User: The surface this binder covers is a patch of strands and adjoining loops on a secreted protein. What lies there?

Target sequence: MPFRRLLTTALASTALALTSVGAVTVTATPAAAAPCGFYETSSDAYYNHCTSDGSRVVIHVRVALAPDYERCVGPGVTWLGSDEKIQGAHYVGRTC

Starting binder, a 91-residue minibinder: DDDDRNRLRFKGKGKASNDEEVDVEVEVDLKNPNRARVRIKGDSPMFATWREFTNASARLDKDGTLRVKGKYEDDRKFTIIFDKQGNVSIQ

Folding the sequences together gives this model.
Amino acid sequence: MPFRRLLTTALASTALALTSVGAVTVTATPAAAAPCGFYETSSDAYYNHCTSDGSRVVIHVRVALAPDYERCVGPGVTWLGSDEKIQGAHYVGRTC
Amino acid sequence: DDDDRNRLRFKGKGKASNDEEVDVEVEVDLKNPNRARVRIKGDSPMFATWREFTNASARLDKDGTLRVKGKYEDDRKFTIIFDKQGNVSIQ
């Protein structure tokens, strides 16, 4: 839900999602395109693992005023925590 | 109800063309993609503190990659790419 509004500023992104290729707007996944890798809004931090092979990958998560950690994430968007707590995240180069 | 939800901040690590390790932040309001703000910090004297560049042009491709084009103060152009794995490169 939140990413639909995040990536559709007015109708531009929504119109793109409704292009002529057929109303193939697949309802099985959240529809809004999300940027790959780490991104954040004014309140939340996310990591989008863009993959076509279903892989899971290890990311290093930077945390404000606490030890960093690694976690295994699957395809798509994973919520990492609040924007204030999470400083960034990156792929470490290995699957899990 | 989501007037601020179009404002995204991307953060990544990568390398500049001289192999300097850099942190890059890009802030963009998707309604104004030619007004993106870019911040770069590295280890060199030039980037010892965050350097900010405004009015960059950000494009989010359908595959989730982000391309950001801007200019340094001396009008040399840069292109920042956040690839499909979120890794950053600066050209």
């Amino acid at each position: 839900m939140p990413f639909r509004r995040l990536l559709t500023t007015a109708l531009a992104s929504t119109a793109l999602a409704l292009t002529s290729v057929g109303a193939v707007t697949v309802t099985a996944t959240p529809a809004a395109a999300a940027p790959c890798g780490f991104y954040e809004t004014s309140s939340d931090a996310y990591y989008n693992h863009c993959t076509s092979d279903g892989s899971r990958v290890v990311i290093h998560v930077r945390v404000a005023l606490a030890p960093d950690y690694e976690r295994c994430v699957g395809p798509g968007v994973t919520w990492l925590g609040s924007d204030e707590k999470i400083q960034g995240a990156h792929y470490v180069g290995r699957t899990c | 109800d989501d007037d601020d939800r179009n404002r995204l901040r991307f953060k990544g690590k990568g390398k500049a063309s001289n192999d300097e390790e850099v942190d890059v932040e890009v802030e963009v309001d998707l309604k104004n993609p030619n007004r993106a703000r870019v911040r770069i910090k590295g280890d060199s004297p030039m980037f010892a503190t965050w350097r900010e560049f405004t009015n960059a042009s950000a494009r989010l491709d359908k595959d989730g990659t982000l391309r950001v084009k801007g200019k340094y103060e001396d009008d040399r152009k840069f292109t920042i790419i956040f690839d499909k794995q979120g890794n950053v490169s600066i050209q």

Reply: The patch includes the target's loop around P35 and C36, the strand from F38 to E40, and nearby Y47, Q87 and Y91. All structures and effects on binding here are computed estimates, not measurements.

User: Every substitution is in the binder. Evaluate N87E, at a strand position with no steady target contact.

Reply: It probably outperforms the starting design and becomes the parent sequence. E87 makes no steady contact either, so the interface offers no explanation.

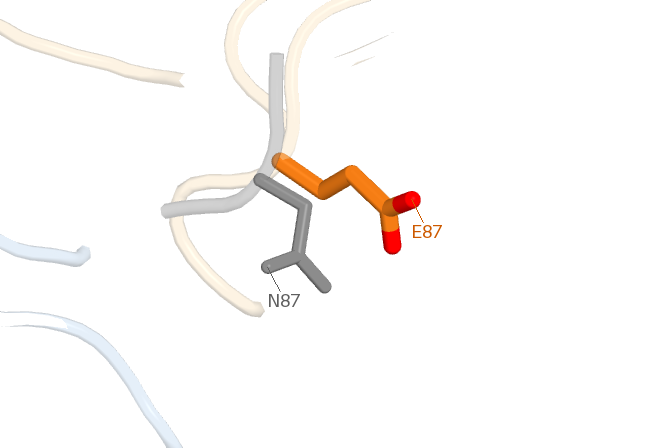
N87E is shown with no target residue in range; close-ups color old side chains gray, new ones orange and target residues blue. These views use one predicted model apiece and draw its polar contacts as dashes; the text follows the consensus of the predictions, so the two can differ.

User: In the binder's first strand, R7 grazes the target's E40, T41 and S42. K11 lies against target F38, forms a salt bridge with E40 and hydrogen-bonds to Q87's backbone. Does R7Q/K11R damage the interface?

Reply: Yes, binding likely suffers greatly, so the parent stays. Both positions keep their contacts, and binder D4 even gains a hydrogen bond to target S42. The contacts don't explain the loss, and neither substitution can be singled out.

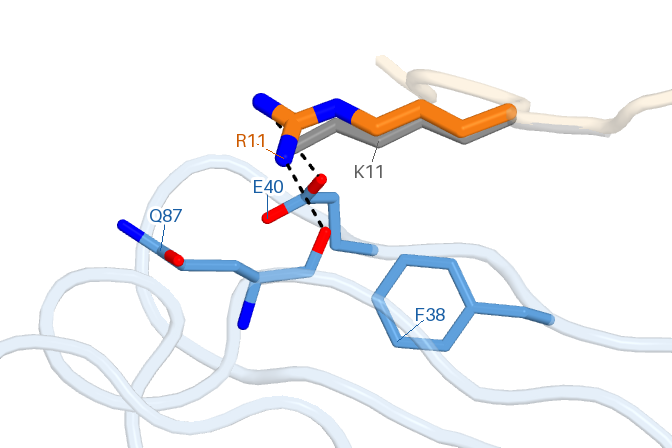
K11R is shown with target F38, E40 and Q87.

User: Binder D4, in a helix, brushes target T41 and S42. G64 shares a backbone hydrogen bond with target C36, and G86 skims C36 and G37. Up, down or flat after D4H/G64V/G86M?

Reply: Sharply down, by prediction, and the variant is dropped. It can't be placed reliably on the target. Side chains replacing the glycines may crowd the target's loop, though this round can't separate the three changes.

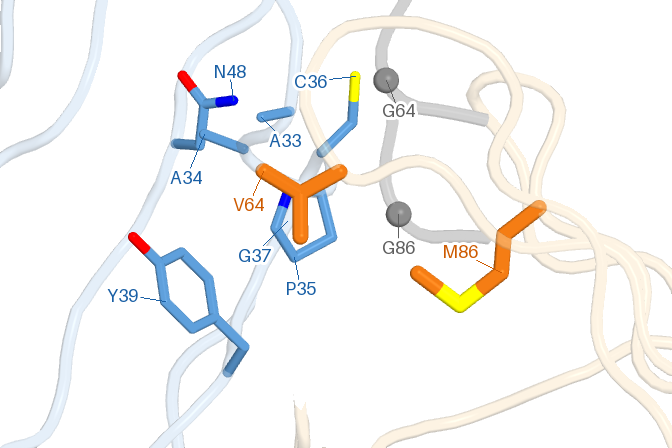
G64V and G86M are shown with target A33 to G37, Y39 and N48.

User: The binder's D83, on a strand, just reaches target C36. Which binds more tightly, D83S or the parent?

Reply: The parent is predicted to, and it stays. S83 still grazes C36, while the binder shifts and its K13 meets target H90. These contacts give no clear reason for the decline.

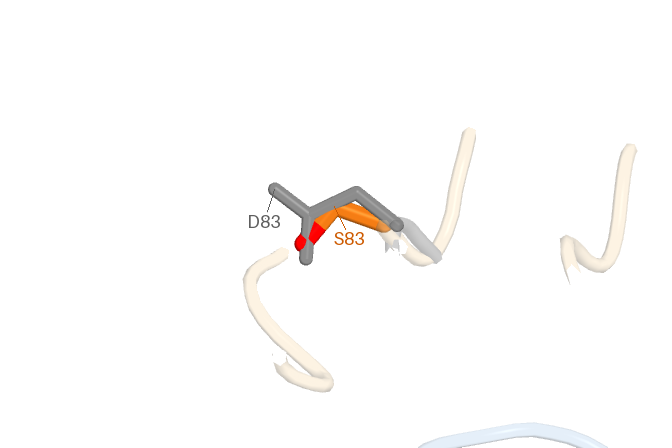
Binder D83S is shown with no target residue close enough to draw.

User: N34 sits in a binder loop without steady target contact. After N34D, is binding more or less avid?

Reply: More avid, the prediction suggests, and N34D is carried forward. D34 also stays off the target, but the binder repositions: its K13 rests on target H90, and its K11 nears the like-charged target R62. The benefit is presumably indirect, since H90 contact also appeared with D83S.

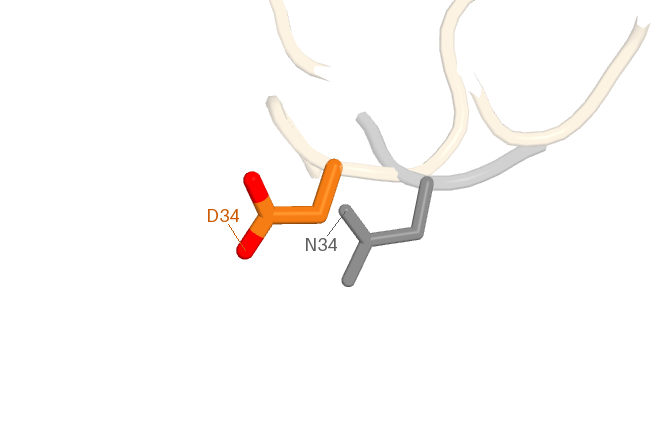
N34D is shown with no target residue in range.

User: Evaluate G86I, at the binder's strand glycine that skims target C36 and G37.

Reply: It probably underperforms the parent by a wide margin and is discarded. No dependable bound arrangement emerges. Glycine lets a backbone approach closely, so the likely problem is a bulky, branched side chain with no room beside the target's loop.

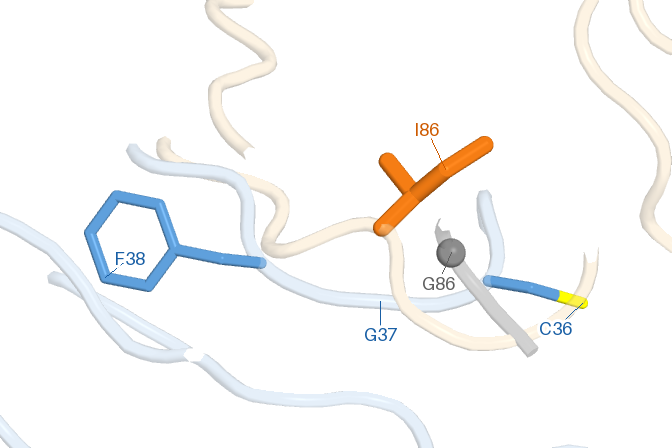
G86I is shown with target C36, G37 and F38.

User: Binder N32 is another loop residue without a steady partner. Does N32R harm the interface?

Reply: Yes, binding likely suffers, and N32 stays. R32 finds no partner, but the binder moves, separating its L8 from target T41, K13 from H90 and K11 from R62. The lost packing may outweigh any relief from parting two positive charges.

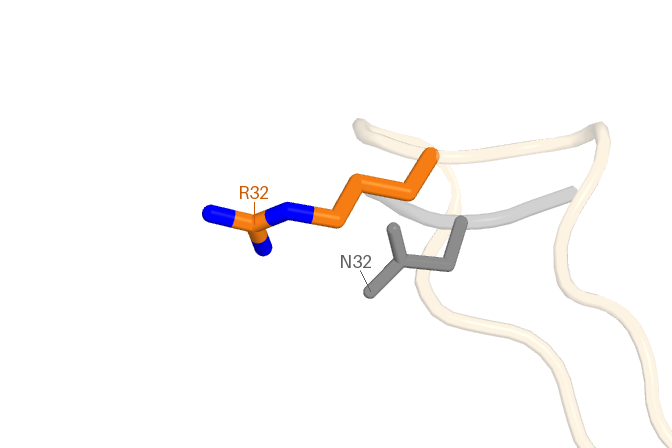
N32R is shown with no target residue in range.

User: Binder L8 rests on target T41. R9 packs against target E40, with both a backbone hydrogen bond and a salt bridge to it. The loop residue Q85 hydrogen-bonds through its backbone to target Y47. Up, down or flat after L8Y/R9Y/Q85L?

Reply: Down, as modelled, so the parent stands. In a shifted pose, Y8 touches target Y39 as well as T41, and L85 adds packing on Y91 while keeping the Y47 bond. Y9 keeps the backbone bond and packing but cannot form a salt bridge. That loss may contribute, though it isn't isolated.

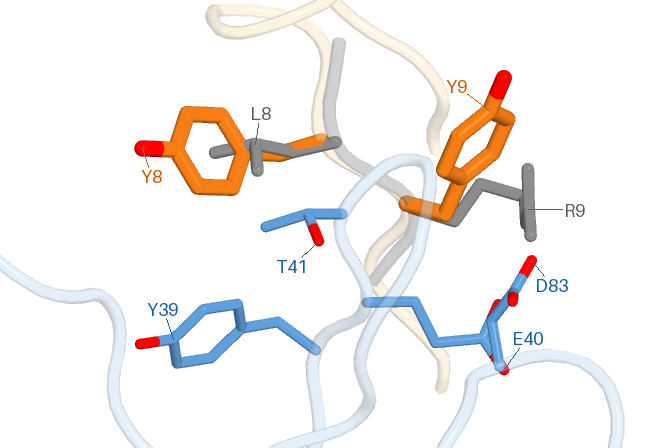
R9Y and L8Y are shown with target Y39, E40, T41 and D83.

User: K13, farther along the binder's first strand, leans on target H90. Which binds more tightly, K13T or the parent?

Reply: The parent is expected to, and K13 is kept. T13 has no steady contact, and the binder shifts, taking its K11 away from target R62. Threonine may reach the histidine ring less readily than lysine's long chain does.

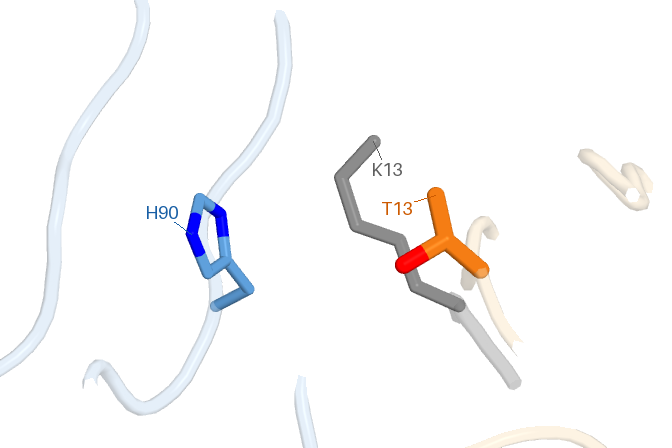
K13T is shown with target H90.

User: Binder L8 and R9 engage target T41 and E40, while L60, on another strand, sits against target P35. Is binding more or less avid after L8I/R9Y/L60M?

Reply: Far less avid, the prediction says, and the set is dropped. The binder has no convincing placement. R9Y was compatible with a bound pose earlier, so its companions probably matter, but their shares are unknown.

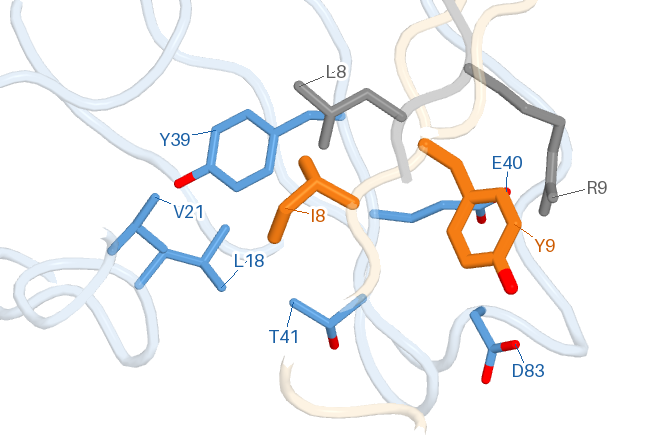
R9Y and L8I are shown with target residues including Y39, E40, T41 and D83.

User: Binder F10 covers target P35 and Y39, and L60 also meets P35. Evaluate F10L/L60I.

Reply: It probably outperforms the parent and replaces it. L10 keeps both contacts, I60 adds target A33 to P35, and the binder shifts so that its L8 leaves T41 for P35. Three aliphatic side chains now surround the proline's nonpolar ring, plausibly a snugger fit. The credit belongs to the pair.

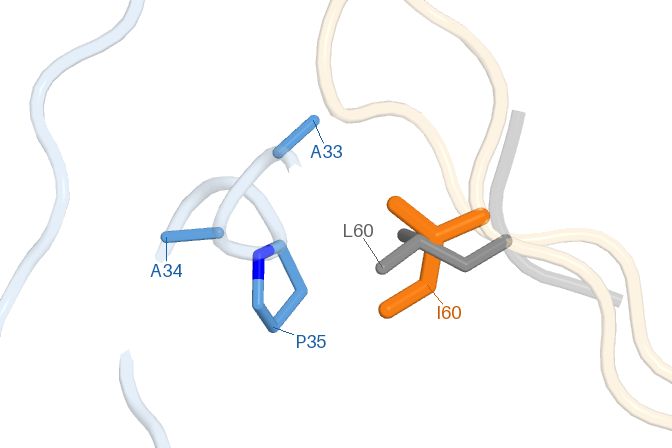
L60I is shown with target A33, A34 and P35.

User: Binder R9 still holds target E40 by backbone bond, packing and salt bridge. Does R9D damage the interface?

Reply: Yes, binding likely suffers severely, so R9 remains. No reliable complex is predicted. Aspartate puts a negative charge beside the target's glutamate, probably turning attraction into repulsion.

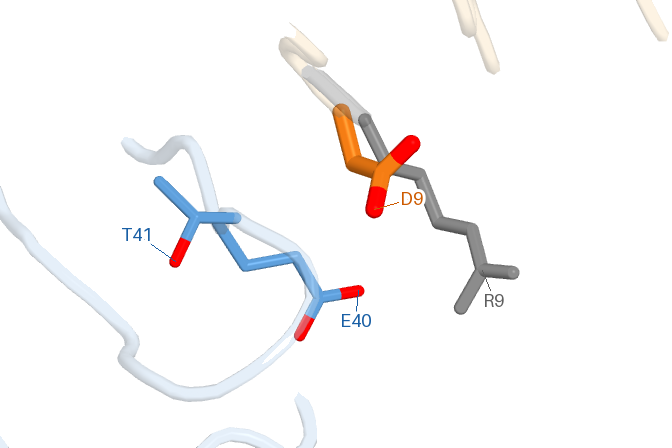
R9D is shown with target E40 and T41.

User: Binder Q85 now touches target Y91 besides its backbone bond to Y47. The binder's strand residues I81 and S89 have no steady contacts. Up, down or flat after I81T/Q85H/S89T?

Reply: Up, by prediction, and all three join the parent sequence. H85 keeps the same contacts, and neither threonine gains one. Histidine's ring may suit the tyrosine surface, but effects within the binder could equally be responsible.

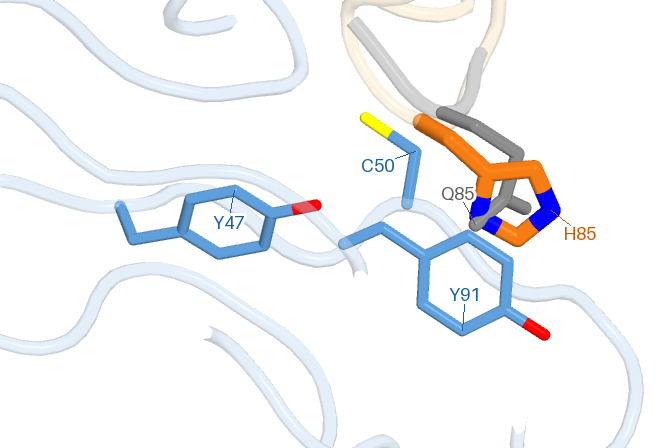
Q85H is shown with target Y47, C50 and Y91.

User: K62, in a binder loop, brushes target A33. Which binds more tightly, K62S or the parent?

Reply: Neither; they look equivalent in the prediction, and the parent stays. S62 loses that faint contact, which apparently contributes little.

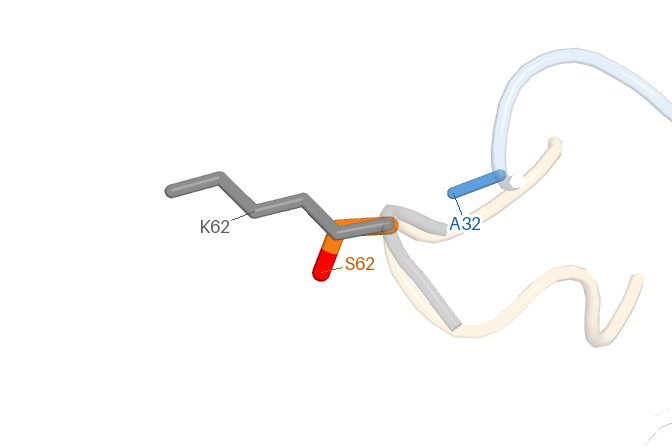
K62S is shown with target A32.

User: Binder K13 rests on target H90, while the binder's strand residues E27 and V88 have no steady partners. Is binding more or less avid after K13P/E27D/V88A?

Reply: Apparently neither; predicted binding is about unchanged, and the parent is retained. P13 still meets H90, while D27 and A88 stay off the target. Binder R9 loses its salt bridge to target E40, which suggests that this bridge is not always essential.

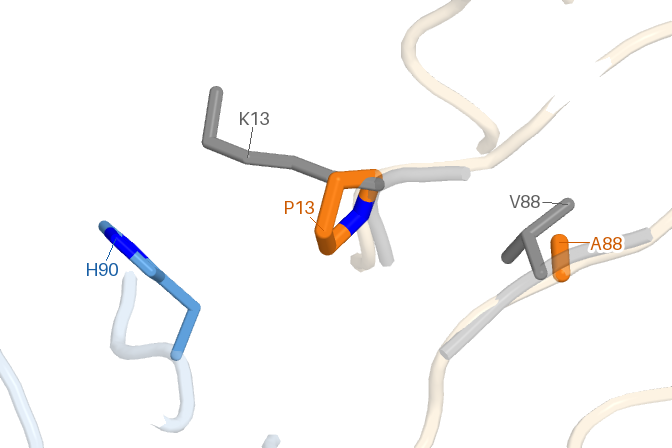
K13P and V88A are shown with target H90.

User: Binder R7 began at the fringe of target E40 to S42, K13 touches H90, and G86 skims C36 and G37. Evaluate R7L/K13A/G86M.

Reply: It probably falls far below the parent and is set aside. Its position on the target is unresolved. Given the G86I result, crowding at position 86 is a reasonable suspect, though the other two substitutions may contribute.

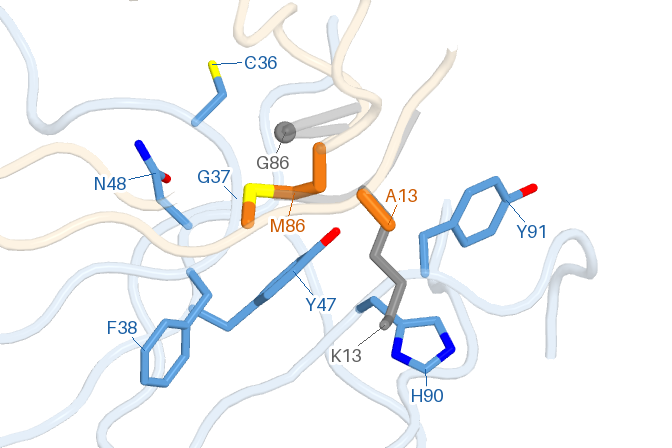
G86M and K13A are shown with target C36 to F38, Y47, N48, H90 and Y91.

User: Does K13P/K62S, at the binder residues touching target H90 and brushing A33, harm the interface?

Reply: Yes, binding likely suffers, and the parent stands. Neither new residue makes steady contact. K62S alone was neutral, and proline was tolerated when it still reached H90, so losing that contact is a plausible cause.

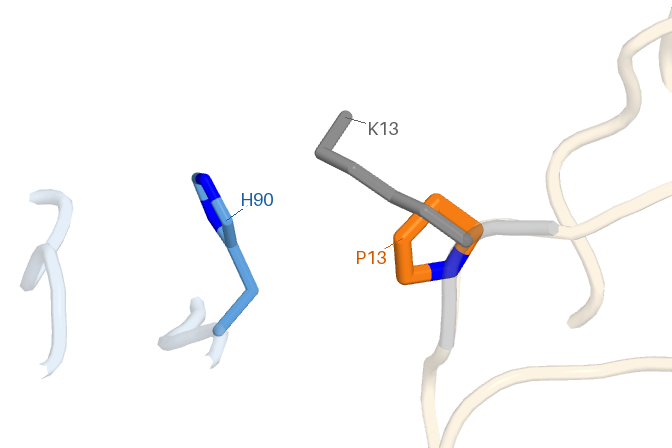
K13P is shown with target H90.

User: T65, on a binder strand, lightly touches target C36. Up, down or flat after T65V?

Reply: Flat, as modelled, so T65 stays. Valine has a similar shape and makes the same glancing contact, suggesting that the hydroxyl matters little.

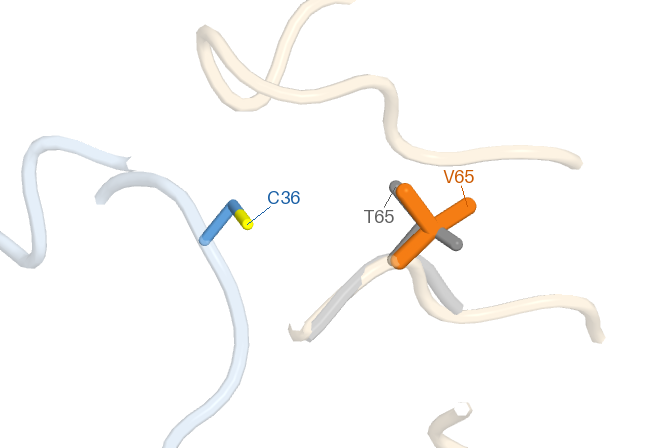
T65V is shown with target C36.

User: Which design comes out best?

Reply: The one carrying F10L/N34D/L60I/I81T/Q85H/N87E/S89T. It is predicted to bind far better than the start, with a confidently modelled interface.

Final sequence: DDDDRNRLRLKGKGKASNDEEVDVEVEVDLKNPDRARVRIKGDSPMFATWREFTNASARIDKDGTLRVKGKYEDDRKFTITFDKHGEVTIQ

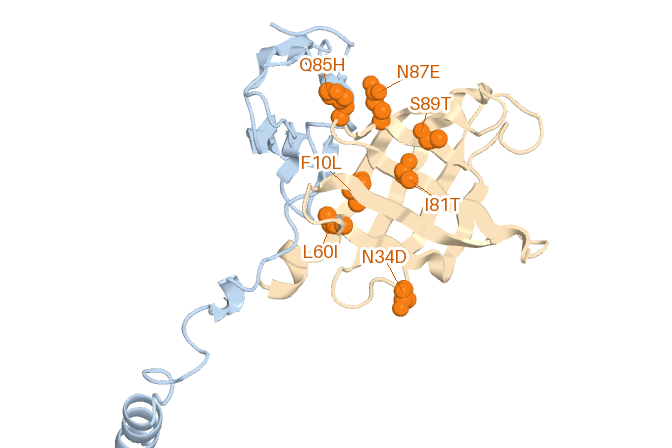
The final complex shows the target in pale blue, the binder in pale orange and the side chains changed from the start as orange spheres.

User: What does this target want from a binder?

Reply: The predictions favor a binder strand paired with the target's strand, with backbone bonds from R9 to target E40 and from K11 to target F38. Both binder residues offer E40 a positive charge, and K11 also bonds to the backbone of target Q87. Around target P35, they favor aliphatic side chains: L8, L10 and I60.

Binder position 13 does best when it reaches target H90, as lysine does. Binder G64 bonds to the backbone of target C36, K84 rests on C50, and H85 meets Y47 and Y91. Glycine is favored at binder position 86, close to the target's loop, while positions 62 and 65 each tolerate the single change tried.

The predictions argue against bulk at binder position 86, negative charge at 9, and the combination R7Q/K11R. They also favor D34, E87, N32 and D83 in the binder over the alternatives tried, so residues with little or no target contact shouldn't be assumed free to change.